Substitutions in a minibinder against a stress-response A/B barrel protein

The target is a stress-response A/B barrel domain-containing protein from Methylacidiphilum.

Target sequence: MIHHICLLSSPKAASPEQIDNLMIETRLRLLKIPEVMNLRVGKSVNSNNSYFFFFSFDVDSLEKLELVKQTAYYYQFEKQVLSSLSALKTEYDFEMEPKKETD

Starting binder sequence: GFKKELEELMNEMADAEEKEEKEKLLKKIAELAKKAKTEEDKEKAAKQVFYAARTDEDLYKKAVEYLDKYFKKDEEFRESYLKIKEVAERLRQ

Predicted structure:
């Protein structure tokens, strides 16, 4: 299982209302993608954070992560939600810790 | 151009609520794949047809029908198409 983390920065400060709306919109759009699991969204609580917002989710594989990024819902999220804030993504992918064997 | 047309159809597909509307959009994206001038653009559009239909068996059957009509016997794109189709089927499991 792969954990995908996306940290958002922006050249222009987003208002608290814009950030709260971003939390709502991220969930509304990304939860429509069946391969997206354990979606989390969060806003910065420190003025010293380089990133004002993050979202993260799990996917079964890197191949399914590529599928997620090519869905119409994800494309629409990037072009309509993230672009409206001029948000820049910094992405990290991690293999989740091993679970007990299931075979 | 191709990029703009695909983007418009993807937006319509994301907003569509009715299966009949989704089916018509799948057909339009498949037609765009046929008209695409590069292998890369054909691949992008074909993937979108399969991926948009992946969660509904009726829509997926239509997606296969529309794309097979254009690419199953296409001398230049057939190999790439069959690989995309195989991957799309695997990703649904």
């Amino acid at each position: 299982m792969i954990h995908h983390i996306c940290l958002l920065s922006s050249p222009k400060a987003a208002s608290p209302e814009q950030i709260d709306n971003l939390m709502i919109e991220t969930r509304l759009r990304l939860l429509k993608i069946p391969e997206v699991m354990n979606l989390r969204v969060g806003k910065s609580v420190n003025s010293n954070n380089s990133y004002f917002f993050f979202f993260s989710f799990d996917v079964d594989s890197l191949e399914k992560l590529e599928l997620v990024k090519q869905t119409a819902y994800y494309y629409q999220f990037e072009k309509q939600v993230l672009s409206s804030l001029s948000a820049l993504k910094t992405e990290y992918d991690f293999e989740m810790e091993p679970k007990k064997e299931t075979d | 151009g191709f990029k703009k047309e695909l983007e418009e159809l993807m937006n319509e597909m994301a907003d569509a609520e009715e299966k009949e509307e989704k089916e018509k959009l799948l057909k339009k994206i498949a037609e765009l794949a046929k008209k695409a001038k590069t292998e890369e653009d054909k691949e992008k559009a074909a993937k979108q047809v399969f991926y948009a239909a992946r969660t509904d068996e009726d829509l997926y059957k239509k997606a296969v029908e529309y794309l097979d009509k254009y690419f199953k016997k296409d001398e230049e794109f057939r190999e790439s198409y069959l690989k995309i189709k195989e991957v799309a089927e695997r990703l649904r499991q």

All structures and binding outcomes here are predictions drawn from modeled interfaces, not measurements.

With Asn11→Lys + Ala14→Gly in the binder's first helix, the modeled complex seems more loosely bound. Asn11 hydrogen-bonds to target Gln80, whereas lysine only grazes Gln76 and Gln80. Ala14 rests against target Ala72, Tyr73 and Gln76, and glycine trades that packing for a backbone hydrogen bond to Tyr73. Either loss could matter, as could glycine's tendency to weaken helices. The starting design remains the reference, the best design so far and the basis of the next candidate.

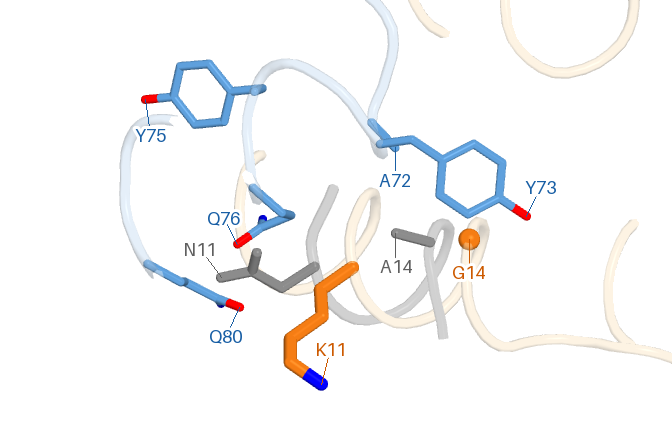
Asn11→Lys + Ala14→Gly, with old side chains in gray, new in orange, and target Ala72, Tyr73, Tyr75, Gln76 and Gln80 in blue. Dashes in these pictures mark polar contacts in a single prediction; the discussion ignores those that don't recur across predictions.

For the Glu7→Trp + Asn11→Gly candidate, the predicted verdict is an impaired binder. Glu7, also in helix 1, both lies against target Tyr75 and hydrogen-bonds to it. Tryptophan meets Tyr75 and Lys79 but forms no such bond. Gly11 gives up the bond to target Gln80, and binder Asp15 loses its own to Gln76. The added aromatic surface apparently cannot make up for these polar links.

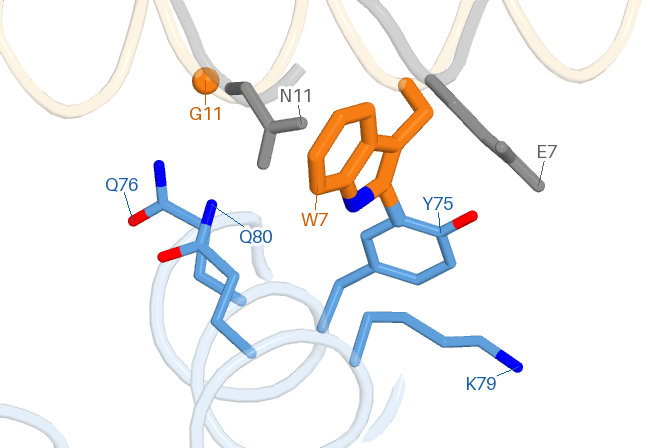
Glu7→Trp + Asn11→Gly beside target Tyr75, Gln76, Lys79 and Gln80.

When introduced into the reference, Asp15→Glu + Leu91→Met is predicted to impair binding. Glutamate keeps the hydrogen bond to target Gln76, and methionine, in helix 5, covers target Glu63, Lys64 and Leu67 as leucine does. The contacts therefore do not explain the decline. Both new side chains are more flexible and may cost more to hold in place, but their effects are not separated.

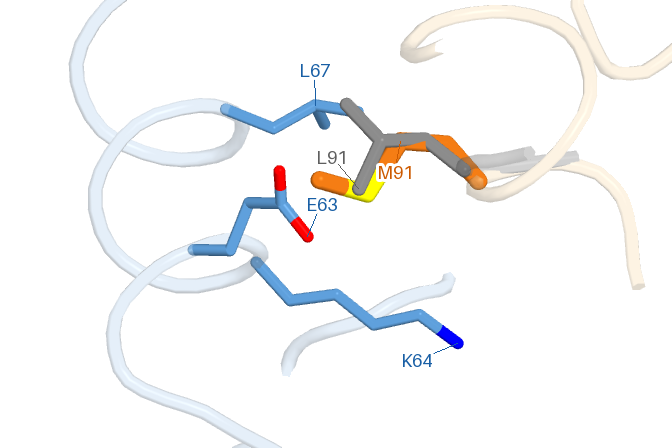
Leu91→Met with target Glu63, Lys64 and Leu67.

Ala14→Leu brings a computed loss in affinity. Leucine touches the same target residues as alanine: Ala72, Tyr73 and Gln76. Nearby, however, Gln76 exchanges its hydrogen bond with binder Asp15 for one with Asn11. The larger side chain plausibly crowds a site suited to a methyl group and disturbs its polar neighbors. The reference keeps alanine.

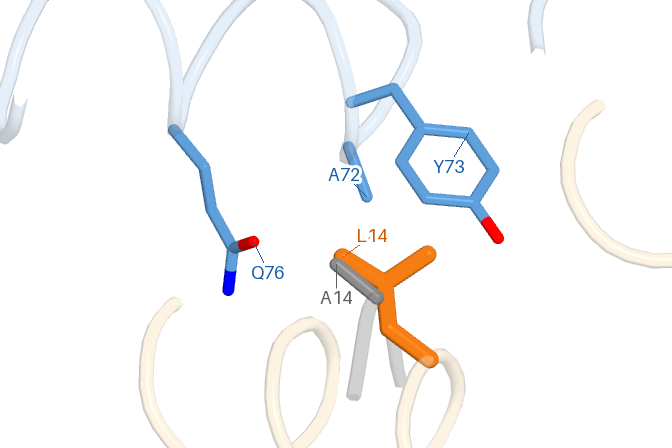
Ala14→Leu among target Ala72, Tyr73 and Gln76.

With Arg54→Ala + Arg90→Tyr, the complex is predicted to be far more loosely bound. In the reference, Arg54 of helix 3 forms a salt bridge with target Glu35 and leans on Leu67, while Arg90 of helix 5 pairs with target Glu63. The candidate cannot be placed reliably on the target, so its contacts are unknown. Removing the positive partners of these glutamates is a likely cause, though the share of each substitution is unclear.

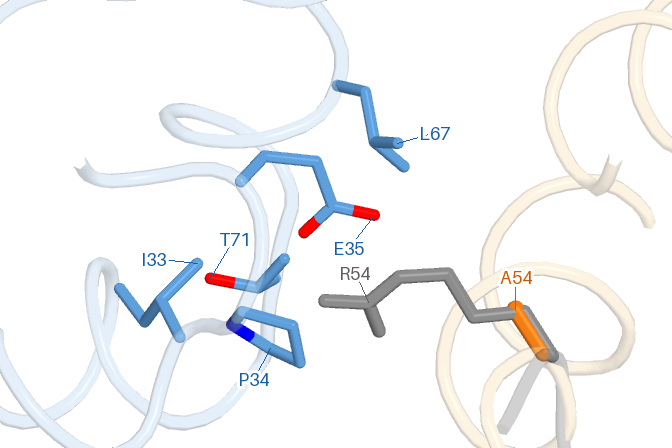
Arg54→Ala laid onto the reference pose, near target Pro34, Glu35 and Leu67.

The prediction for Tyr51→Phe + Leu91→Gln is a severely impaired binder. Tyr51, in helix 3, lies against target Leu67 and Gln70, and Leu91 also meets Leu67. The substitutions strip the hydroxyl from the ring and put a polar amide in place of a hydrocarbon branch. No dependable bound arrangement emerges. A poorer nonpolar cover for Leu67 would fit this result, but the missing hydroxyl may also count.

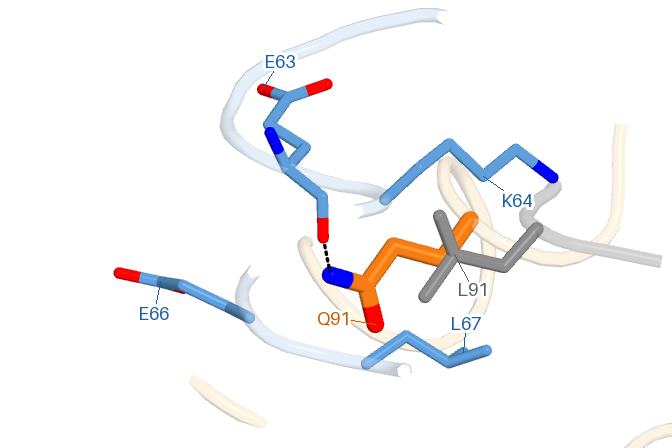
Leu91→Gln beside target Glu63, Lys64, Glu66 and Leu67.

Introduced alone, Arg54→Trp greatly impairs predicted binding, and the binder's position on the target becomes uncertain. Tryptophan offers ample surface for target Leu67 but has no charge to pair with Glu35, and its rigid rings may not fit where a flexible chain does. This candidate shows that replacing Arg54 can undo the modeled interface even with binder Arg90 intact.

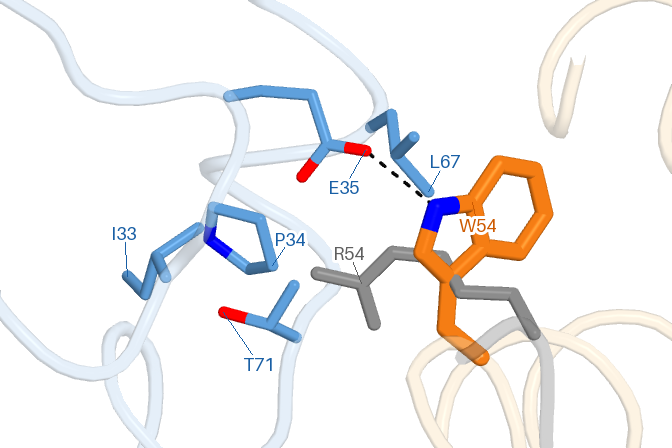
Arg54→Trp with target Ile33, Pro34, Glu35, Leu67 and Thr71.

Tyr51→Trp yields a computed gain in affinity. Tryptophan preserves the packing against target Leu67 and Gln70 and adds a hydrogen bond to Gln70. An indole combines a broad nonpolar face with an NH donor, which seems well matched to a leucine lying beside a glutamine. This candidate becomes the reference, and Trp51 is carried forward.

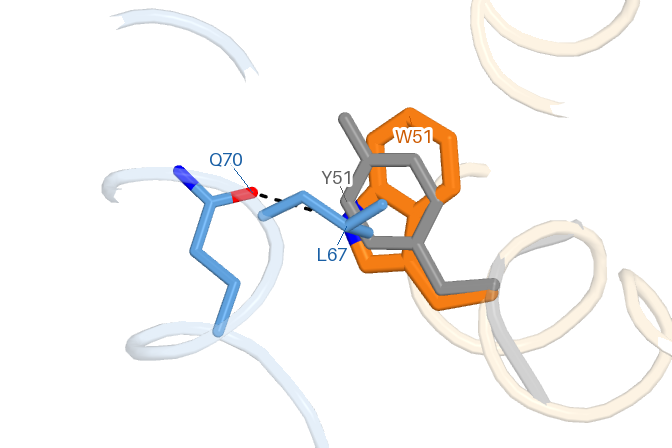
Tyr51→Trp against target Leu67 and Gln70.

With Val87→Leu + Leu91→Met, both in helix 5, the modeled complex seems more tightly bound. Position 87 only brushes target Glu63 before and after, and Met91 retains leucine's contacts with Glu63, Lys64 and Leu67, so no new interaction accounts for the gain. Since Met91 fares worse when paired with Glu15, the benefit may come from Leu87 or from the joint fit of side chains a helical turn apart. Both substitutions join Trp51 in the reference.

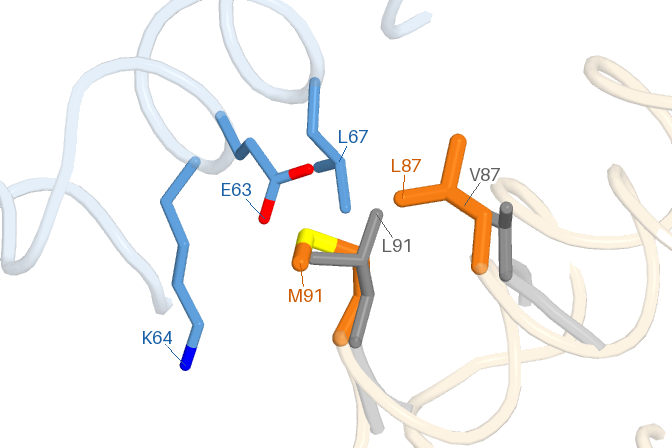
Val87→Leu + Leu91→Met near target Glu63, Lys64 and Leu67.

For Glu39→Leu, the predicted verdict is a roughly equivalent binder. Neither side chain at this helix 3 position makes lasting contact with the target, which probably explains why removing a charge matters so little. Binder Leu87 settles against target Glu63 in this candidate, without evident benefit. The substitution is not retained.

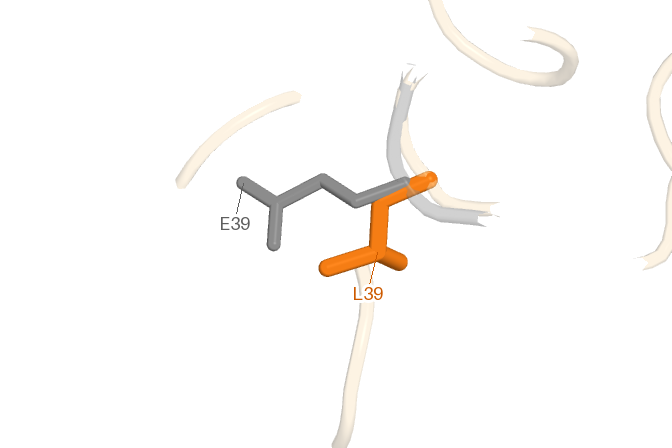
Glu39→Leu, with no target residue close enough to be drawn.

Placed in the reference, Asp15→Glu + Lys47→Tyr is expected to impair binding severely. Beforehand, Asp15 hydrogen-bonds to target Gln76 and Lys47, in helix 3, just reaches Gln70. Afterward, the model gives no trustworthy placement. Glu15 is common to this and an earlier unfavorable pair, but it is not isolated in either, and a bulky ring at position 47 could also be responsible.

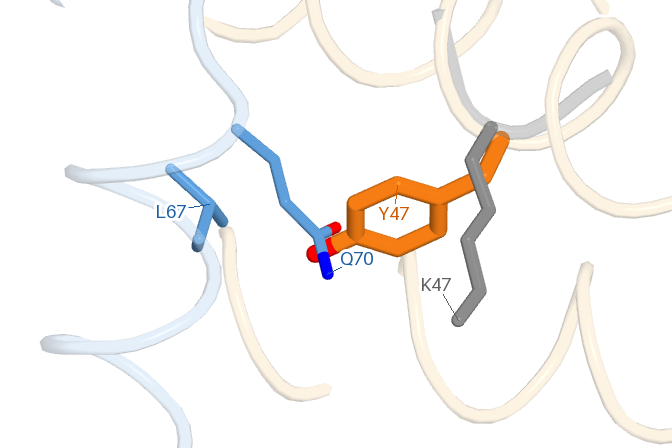
Lys47→Tyr laid onto the reference pose, beside target Leu67 and Gln70.

Lys47→Leu gives a predicted loss in affinity. Leucine, like lysine, makes only glancing contact with target Gln70, so direct interactions offer little explanation. The lysine may contribute through its charge or by supporting the binder's own structure, and it stays in the reference.

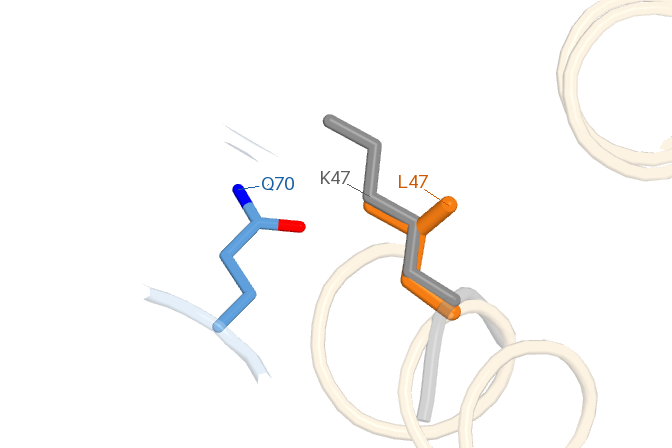
Lys47→Leu near target Gln70.

With Arg54→Ile + Arg90→Lys, the modeled complex seems far more loosely bound and has no well-defined geometry. Isoleucine cannot reproduce the salt bridge to target Glu35. Lysine keeps a positive charge for target Glu63, though with less reach and fewer hydrogen-bond donors than arginine. The loss of Arg54 may be enough to explain the result, leaving open whether position 90 tolerates lysine.

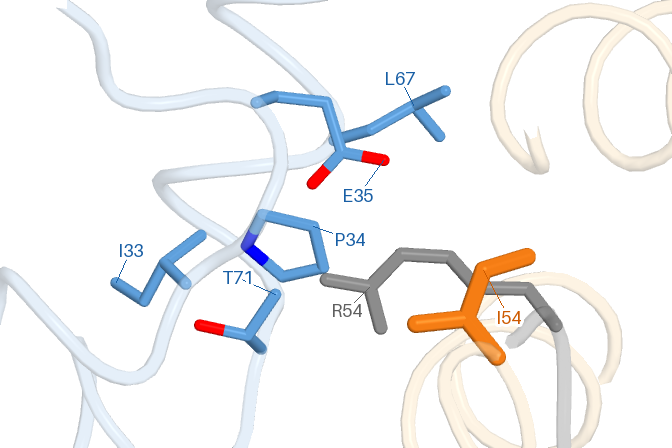
Arg54→Ile with target Ile33, Pro34, Glu35, Leu67 and Thr71.

The computed verdict on Arg54→His + Leu87→Phe is a greatly impaired binder. Histidine lies against target Glu35 and Leu67 and hydrogen-bonds to Glu35, but the salt bridge is gone. Phe87 now rests on target Glu63, and binder Thr55 on Pro34. Histidine is shorter than arginine and mostly uncharged at neutral pH, which suggests that extra packing cannot replace the ion pair, although Phe87 may carry a cost of its own.

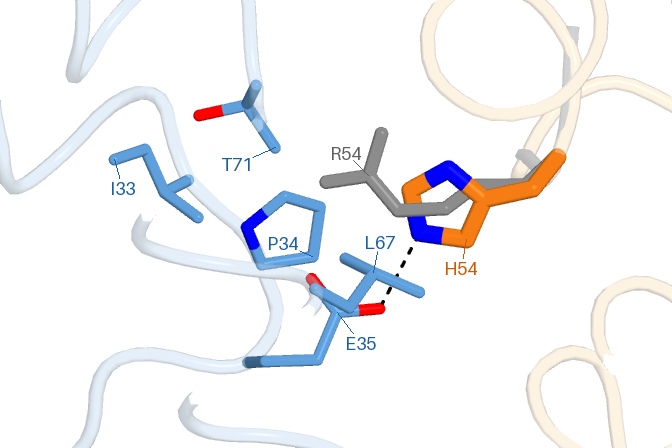
Arg54→His among target Ile33, Pro34, Glu35, Leu67 and Thr71.

When introduced into the reference, Asn11→Phe has essentially no effect on predicted binding. In the current reference, Asn11 only skims target Tyr75, Gln76 and Gln80, so there is little to lose. Phenylalanine makes fuller contact with Tyr75, Gln76 and Lys79, but covering these partly polar groups may cost about as much as it returns. Asparagine is kept.

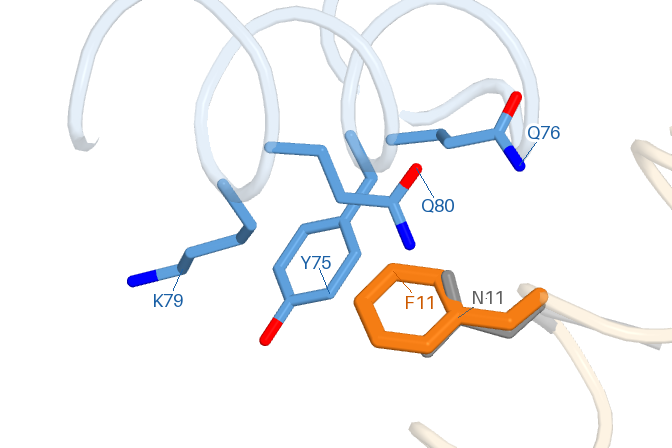
Asn11→Phe beside target Tyr75, Gln76, Lys79 and Gln80.

Trp51→Asn + Arg54→Tyr produces a large computed loss in affinity, with no reliable model of the bound state. Both original residues touch target Leu67, while Trp51 also bonds to Gln70 and Arg54 pairs with Glu35. Asparagine is probably too small to supply the indole's packing, and tyrosine lacks the positive charge. The damage cannot be apportioned between them.

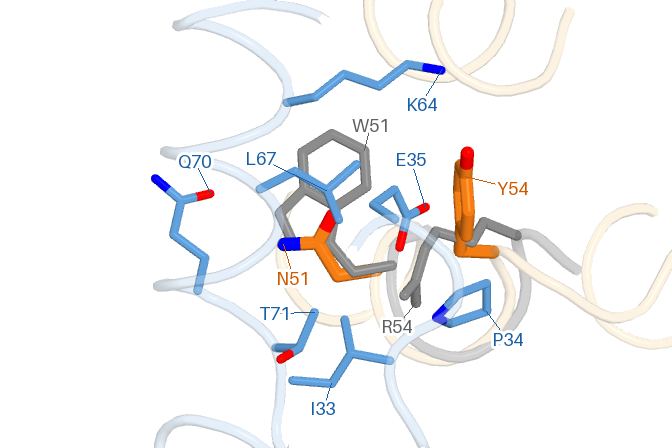
Trp51→Asn + Arg54→Tyr laid onto the reference pose, near target Glu35, Lys64, Leu67 and Gln70.

With Met91→Gly, the complex is predicted to be far more loosely bound. Methionine spans target Glu63, Lys64 and Leu67, presumably meeting the hydrocarbon stems of the charged residues as well as the leucine. Glycine has no side chain to do this and may also fray the end of helix 5. The binder's placement becomes uncertain, consistent with position 91 serving as a nonpolar anchor.

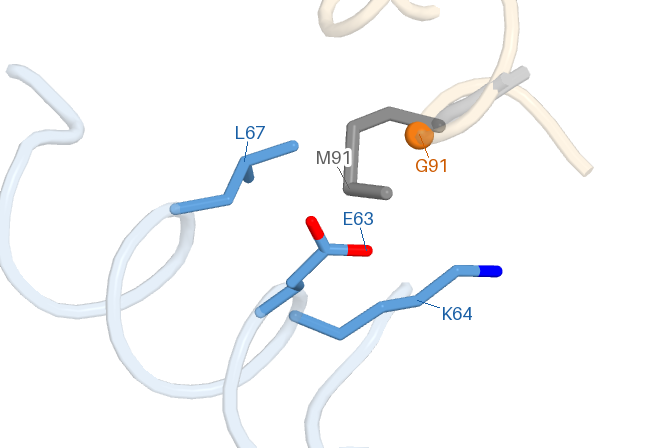
Met91→Gly laid onto the reference pose, with target Glu63, Lys64 and Leu67.

The best design overall carries Tyr51→Trp + Val87→Leu + Leu91→Met. It is predicted to bind better than the starting design, and its interface is modeled with confidence.

Final binder sequence: GFKKELEELMNEMADAEEKEEKEKLLKKIAELAKKAKTEEDKEKAAKQVFWAARTDEDLYKKAVEYLDKYFKKDEEFRESYLKIKELAERMRQ

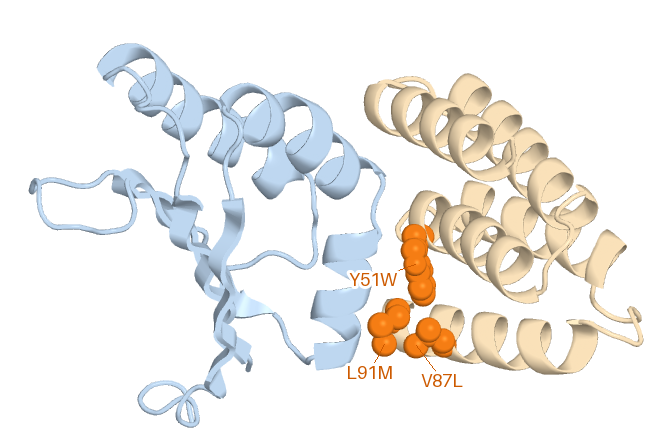
The whole final complex, with the target pale blue, the binder pale orange and the side chains that differ from the start as orange spheres.

The predictions favor a binder that gathers positions 51, 54 and 91 around target Leu67 and also satisfies the polar groups beside it. Position 51 does best with tryptophan, which adds a hydrogen bond to target Gln70 and is the only gain traced to a single substitution. Position 54 calls for arginine opposite target Glu35, since every candidate lacking it fares far worse. Position 91 suits a sizable nonpolar side chain, with methionine alongside Leu87 the best combination tried. Binder Arg90 pairs with target Glu63 and seems worth keeping, although it is never varied apart from Arg54. Binder Gln48, which bonds to the backbone of target Gln70, is untested.

Along helix 1, the predictions favor the original residues: a small alanine at position 14, with Glu7 and Asp15 hydrogen-bonding to target Tyr75 and Gln76, though the evidence for these acids comes only from paired substitutions. Binder Met10, also untested, lies against target Ala72 and Tyr75. The hydrophobic replacements at binder positions 11 and 39 bring no predicted benefit. The changes to avoid are replacing Arg54, removing the side chain at position 91, enlarging Ala14 to leucine and exchanging Lys47 for a hydrophobic residue.